# Substitutions in an antibody Fv against a Clostridium helix-turn-helix regulator

Target sequence: VRRGGDYLSSVIKAARNLRGYTQEDLAKCIGISTRTYGRKESNPDSFTVSEIKKIAEILNVEKEIFFKNKLTVKVI

Starting Fv: VH: QITLKESGPTLVKPTQTLTLTCTFSGFSMSDDGTVVSWIRQPPGKALEWLASINDDDLKEYNPSLKSRLTVTKDTSKNQVVLTMTNMDPVDTATYYCARQDSRNFAYWGQGTLVTVSS VL: DIQMTQSPSSLSTSVGDRVTITCRASQDIIDFLAWYQQKPGKAPKLLIYDASSLQSGVASRFSGSGSGTDFTFTISSLQPEDVATYFCQQEMYLPMTFGQGTKLEIK

The target was a helix-turn-helix transcriptional regulator from Clostridium, possibly a single domain of it. The site comprised helical residues from A14 to R19 and from D25 to C29, the intervening loop at G20 and Y21, and a helical patch from K54 to L59 ending in the loop residue N60. In the starting design, VH covered target L18 and reached along the loop to D25, while VL lay mainly against target K28, C29 and the patch around I58.

Binder residues are marked VH or VL and numbered sequentially along each chain. All structures and binding outcomes here were predicted by computer, not measured. Each design was compared with the reference, the best design up to that point, which was initially the starting Fv.

## VH N54→Y

VH N54→Y lowered predicted affinity. The asparagine, in CDR-H2, had rested against target L18, but with tyrosine the complex could not be modelled reliably. The ring may have been too large for this position.

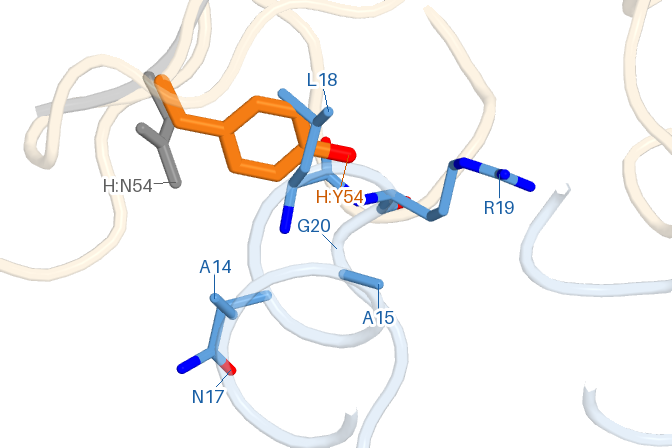
VH N54→Y is laid onto the earlier design's pose near target N17, L18 and R19, with the old side chain gray, the new one orange and target residues blue. Dashes in these pictures mark polar contacts in a single prediction; only those that persist from model to model count as bonds in the text.

## VL F32→L

VL F32→L gave a poorer predicted binder. In CDR-L1, the phenylalanine had lain across target D25, K28 and C29. The leucine design had no well-defined placement, perhaps because a branched side chain covers this helix less well than a flat ring.

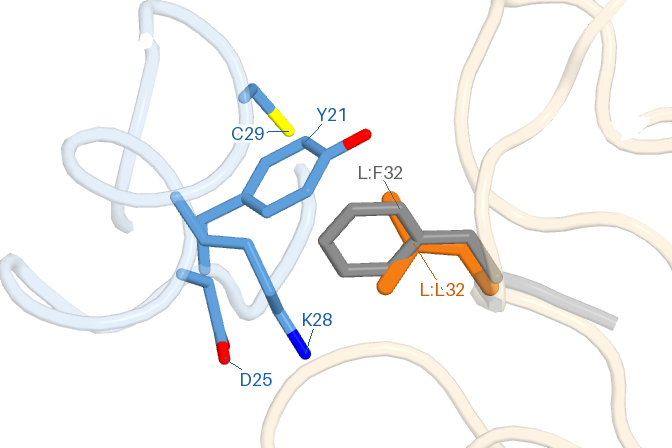
VL F32→L is shown with target Y21, D25, K28 and C29.

## VL E91→N

With VL E91→N, computed binding went up sharply, and this design became the reference. Both versions of this CDR-L3 residue hydrogen-bonded to target Y21 through their backbone, so the contacts did not explain the gain. One possibility is that it removed the cost of partly burying a negative charge.

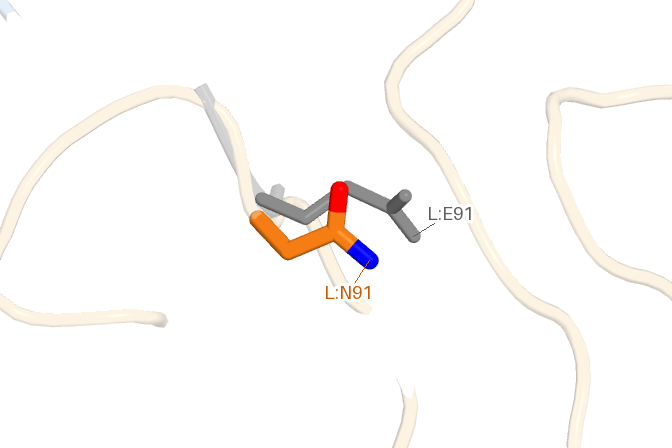
VL E91→N is shown with no target residue close enough to be drawn.

## VH I53→T and N54→F

Together, VH I53→T and N54→F produced a large predicted loss. VH residue 53 only grazed target L18 in either form. The phenylalanine kept the contact with target L18 and extended to N17, while VH R103 gained packing against target D25. Added contact thus did not mean better predicted binding, although neither CDR-H2 substitution could be blamed separately.

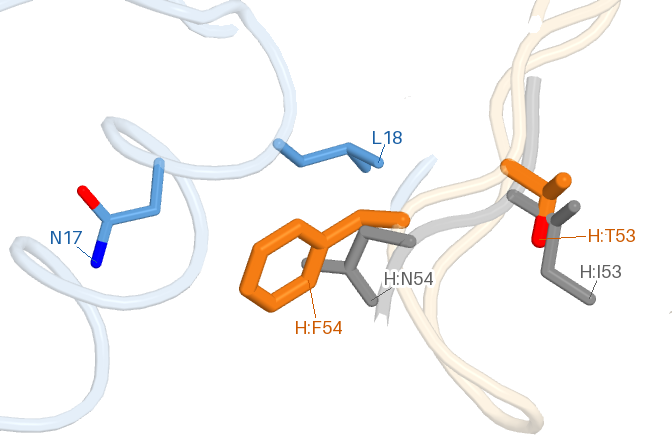
VH I53→T and N54→F appear beside target N17 and L18.

## VH N54→Q

Predicted affinity was much lower with VH N54→Q. Asparagine had contacted target L18, whereas the glutamine design yielded no dependable pose. Glutamine keeps the amide and adds only a methylene group, which suggested that side-chain length mattered here.

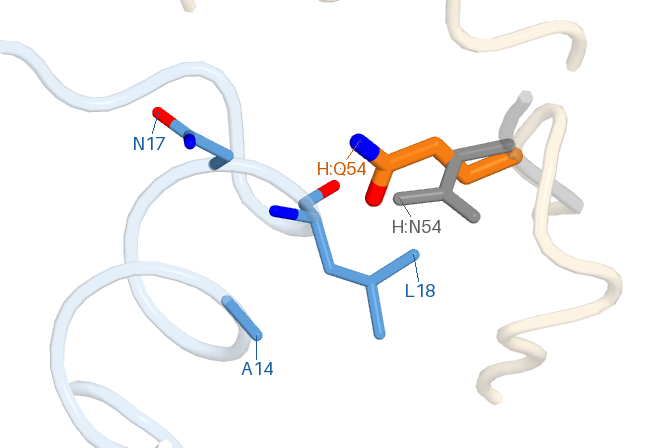
VH N54→Q is shown with target A14, N17 and L18.

## VL F32→Y

VL F32→Y was expected to hurt binding greatly. The ring still met target D25, K28 and C29, and it added hydrogen bonds to the side chain and backbone of D25, but it no longer touched Y21. The new bonds may not have repaid the cost of burying a hydroxyl. Taken with the leucine result, this pointed to a preference for a nonpolar aromatic ring.

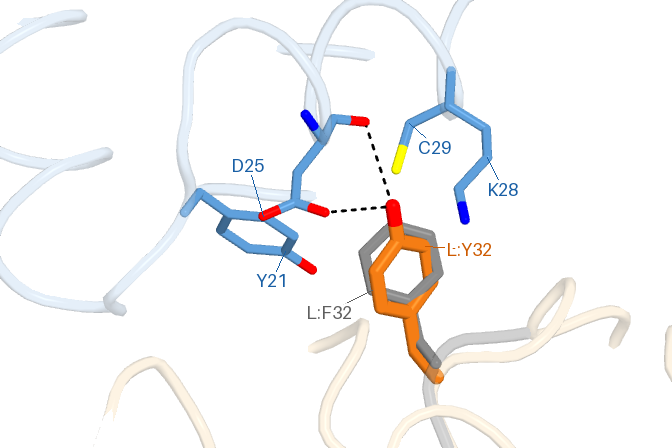
VL F32→Y appears among target Y21, D25, K28 and C29.

## VL N91→V and Y93→N

Combining VL N91→V with Y93→N made a far poorer predicted binder. In the reference, the VL N91 backbone bonded to target Y21, and VL Y93 hydrogen-bonded to target K54 while lying against E57 and I58. The new design could not be placed with confidence, and the share of each substitution remained unknown.

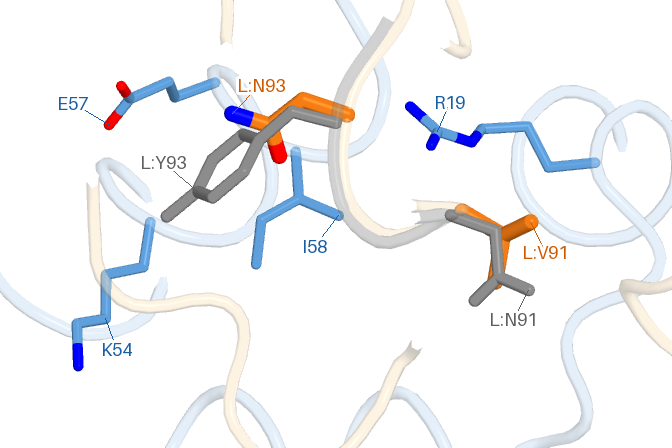
VL N91→V and Y93→N are shown with target R19, K54, E57 and I58.

## VL M92→Y and Y93→N

Computed binding went down steeply with VL M92→Y and Y93→N. VL Y92 kept the backbone bond to target Y21 and the contact with C29, but lost I58. VL N93 merely brushed the target and made no bond to its K54. Elsewhere, VL F32 lost target K28, while VH V35 and R103 gained packing on target L18 and D25, respectively. Uncovering the hydrophobic target I58, which involved both substitutions, was a plausible cause.

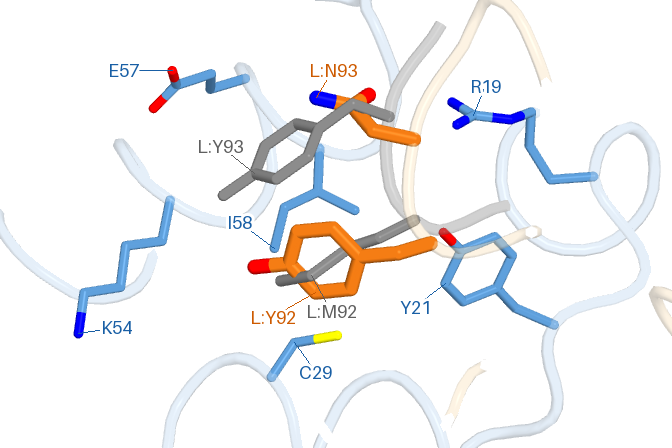
VL M92→Y and Y93→N appear near target Y21, C29, K54, E57 and I58.

## VH R103→K

VH R103→K brought a predicted gain and joined VL N91 in the reference. In CDR-H3, lysine preserved arginine's salt bridge to target D25 and its contact with Y21. It also packed against target D25, and a backbone-to-backbone hydrogen bond replaced the packing on G20. In addition, VH Q100 bonded to the backbone of target R19, and the VL N91 backbone bonded to the same residue. The slimmer cation may have let the loops settle more closely.

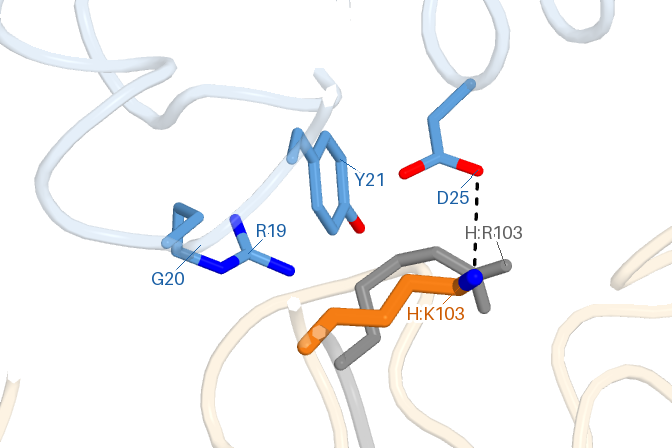
VH R103→K is shown with target R19, G20, Y21 and D25.

## VH N54→D and K103→R

A large predicted loss followed VH N54→D and K103→R. No trustworthy pose remained to show what became of their contacts with target L18, G20, Y21 and D25. Restoring arginine undid the preceding substitution, and a carboxylate beside the nonpolar target L18 may have added a penalty, but the aspartate was not tested alone.

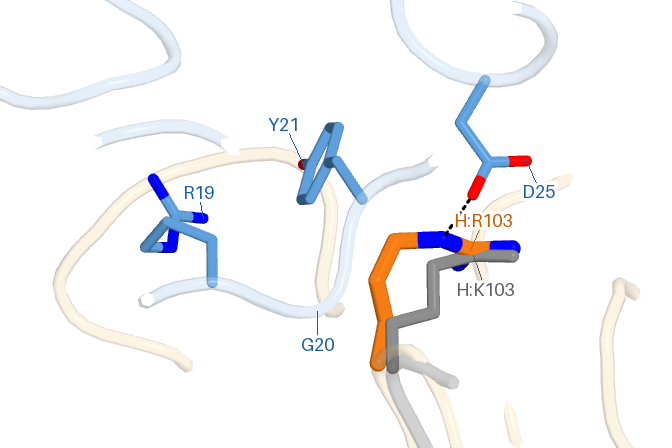
VH K103→R appears beside target R19, G20, Y21 and D25.

## VH V35→I and VL M96→Y

Predicted affinity was higher with VH V35→I and VL M96→Y, and both were carried into the reference. In CDR-H1, valine had only skimmed target N17 and L18, whereas the larger isoleucine packed against L18. In CDR-L3, methionine had made no consistent target contact, whereas tyrosine lay against target R19 and hydrogen-bonded to it. Either substitution, or both, may have helped by filling unused space.

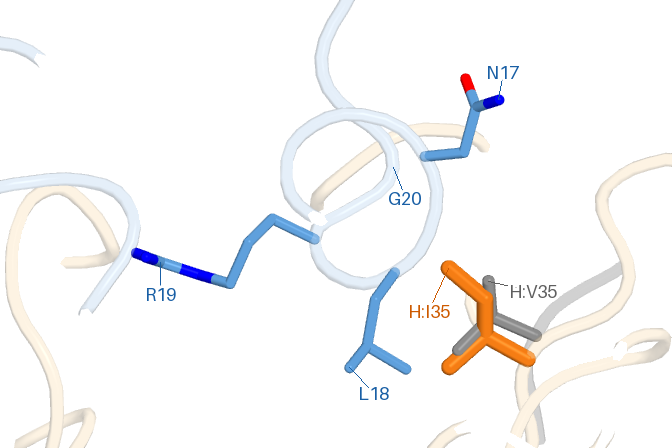
VH V35→I is shown with target N17, L18, R19 and G20.

## VL N91→H

VL N91→H left computed binding about the same, and the reference kept asparagine. The backbone bonds to target R19 and Y21 persisted. VL F32 regained target K28, while VH K103 lost its backbone bond to target G20. Because histidine is mostly neutral, the result fitted the idea that the original glutamate's charge had been unfavorable.

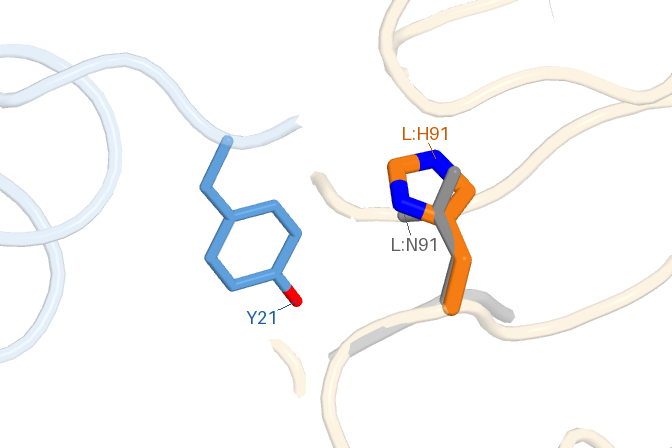
VL N91→H appears beside target Y21.

## VH K103→F and VL L94→H

The pair VH K103→F and VL L94→H was expected to hurt binding severely. The lysine had formed a salt bridge with target D25, and the CDR-L3 leucine had rested on target R19 and N60. Phenylalanine cannot form that bridge, but the new pose was too uncertain to interpret, and this design alone could not separate the two effects.

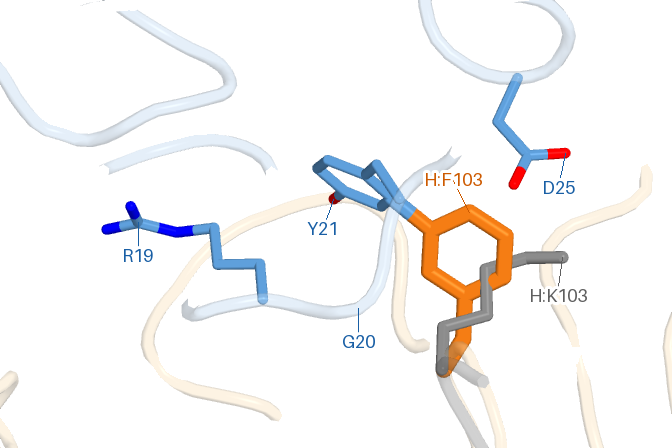
VH K103→F is shown with target R19, G20, Y21 and D25.

## VL L94→H

On its own, VL L94→H gave a predicted loss. Histidine stayed against target R19 and hydrogen-bonded to it, but lost N60. VH E60 exchanged its bond to target N60 for packing and a salt bridge with R19, and the backbones of VL N91 and M92 released that arginine. The original network around target R19 therefore seemed preferable. The larger loss in the preceding design suggested that VH K103→F had also done harm.

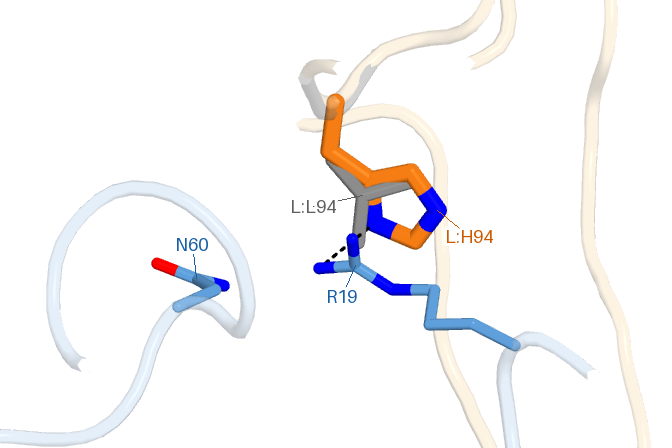
VL L94→H appears with target R19 and N60.

## VH K59→I and VL I30→E

With VH K59→I and VL I30→E, predicted affinity was far lower. VH residue 59, in CDR-H2, made only glancing contact with target L18 before and after. In CDR-L1, VL I30 had packed against target K28 and C29, which glutamate scarcely reached, forming no salt bridge with the lysine. Lost hydrophobic packing was a reasonable explanation, though neither substitution was isolated.

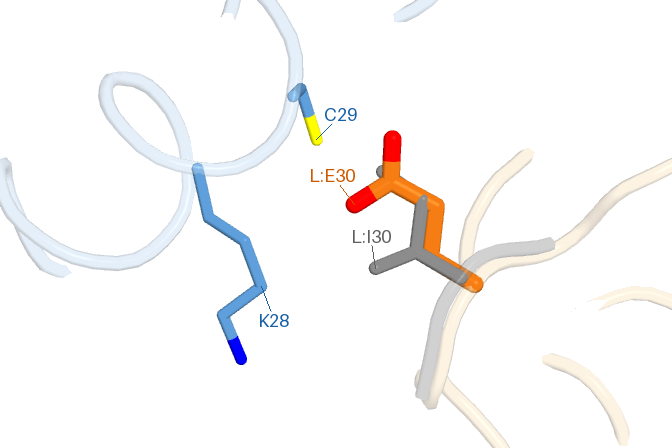
VL I30→E is shown with target K28 and C29.

## VL M92→L and Y93→E

VL M92→L with Y93→E yielded a much poorer predicted binder. Leucine retained the backbone bonds and the contact with target I58, but lost C29. Glutamate gave up tyrosine's packing and its bond to target K54, and placed a negative charge near target E57. The VL N91 backbone also lost target R19. Repulsion and reduced packing may both have contributed.

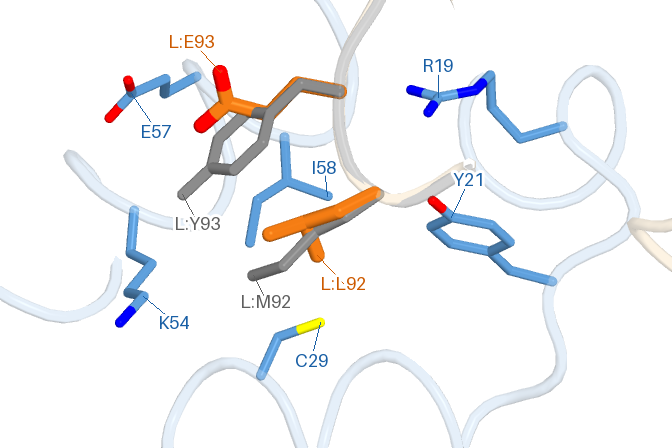
VL M92→L and Y93→E appear near target C29, K54, E57 and I58.

## VL I30→Y and Y96→Q

Computed binding went far down with VL I30→Y and Y96→Q. VL Y30 kept contact with target C29 and bonded to its backbone, but lost K28. VL Q96 made no lasting contact where tyrosine had held target R19. As with VL L94→H, VH E60 switched from target N60 to R19, and the VL N91 and M92 backbones lost their bonds to that arginine. This rearrangement may again have been costly, but the two substitutions were not separated.

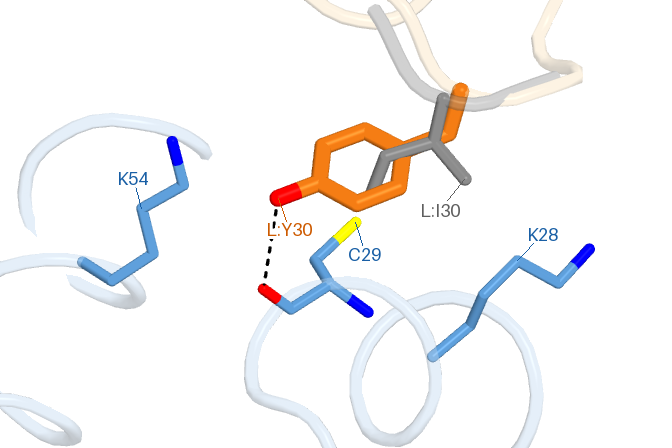
VL I30→Y is shown with target K28, C29 and K54.

## The design with VH V35→I and R103→K, VL E91→N and M96→Y

The best design overall carried these four substitutions. It was a far better predicted binder than the starting Fv, and its interface was modelled with confidence.

Its sequence: VH: QITLKESGPTLVKPTQTLTLTCTFSGFSMSDDGTIVSWIRQPPGKALEWLASINDDDLKEYNPSLKSRLTVTKDTSKNQVVLTMTNMDPVDTATYYCARQDSKNFAYWGQGTLVTVSS VL: DIQMTQSPSSLSTSVGDRVTITCRASQDIIDFLAWYQQKPGKAPKLLIYDASSLQSGVASRFSGSGSGTDFTFTISSLQPEDVATYFCQQNMYLPYTFGQGTKLEIK

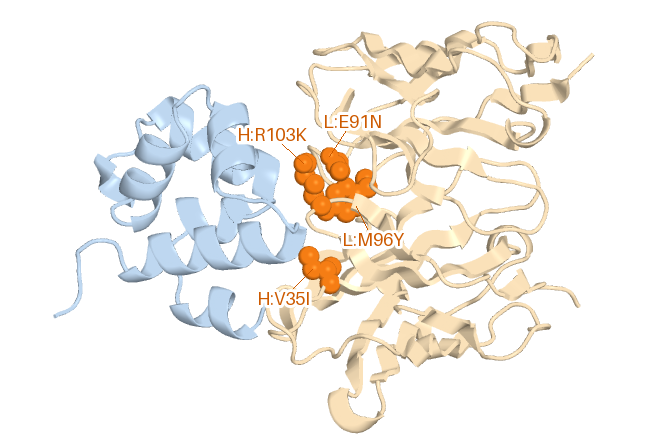
The whole complex is shown with the target pale blue, the binder pale orange and the side chains that differ from the start as orange spheres.

## What this target wants from a binder

Around target L18, the predictions favored aliphatic packing from VH I35 and L58, with a compact, neutral asparagine at VH 54. At target D25 they favored a cation at VH 103, lysine over arginine. The surface around target K28 and C29 was best matched by nonpolar VL I30 and F32, with VL D31 supplying a salt bridge to K28.

At target R19 and Y21, the favored arrangement used backbone hydrogen bonds from VL 91 and 92, with asparagine or histidine at VL 91. VL L94 and Y96 flanked the arginine, although the benefit of VL Y96 was seen only together with VH I35. VL M92 spanned target C29 and I58, and VL Y93 covered target E57 and I58 while bonding to K54.

The predictions argued against larger residues at VH 54, leucine or tyrosine at VL 32, glutamate at VL 91 and histidine at VL 94. On the weaker evidence of paired substitutions, they also disfavored acids at VH 54 and VL 30, replacing VL Y93, and removing the charge at VH 103. A new hydrogen bond was no guarantee of higher predicted affinity when existing packing was lost with it.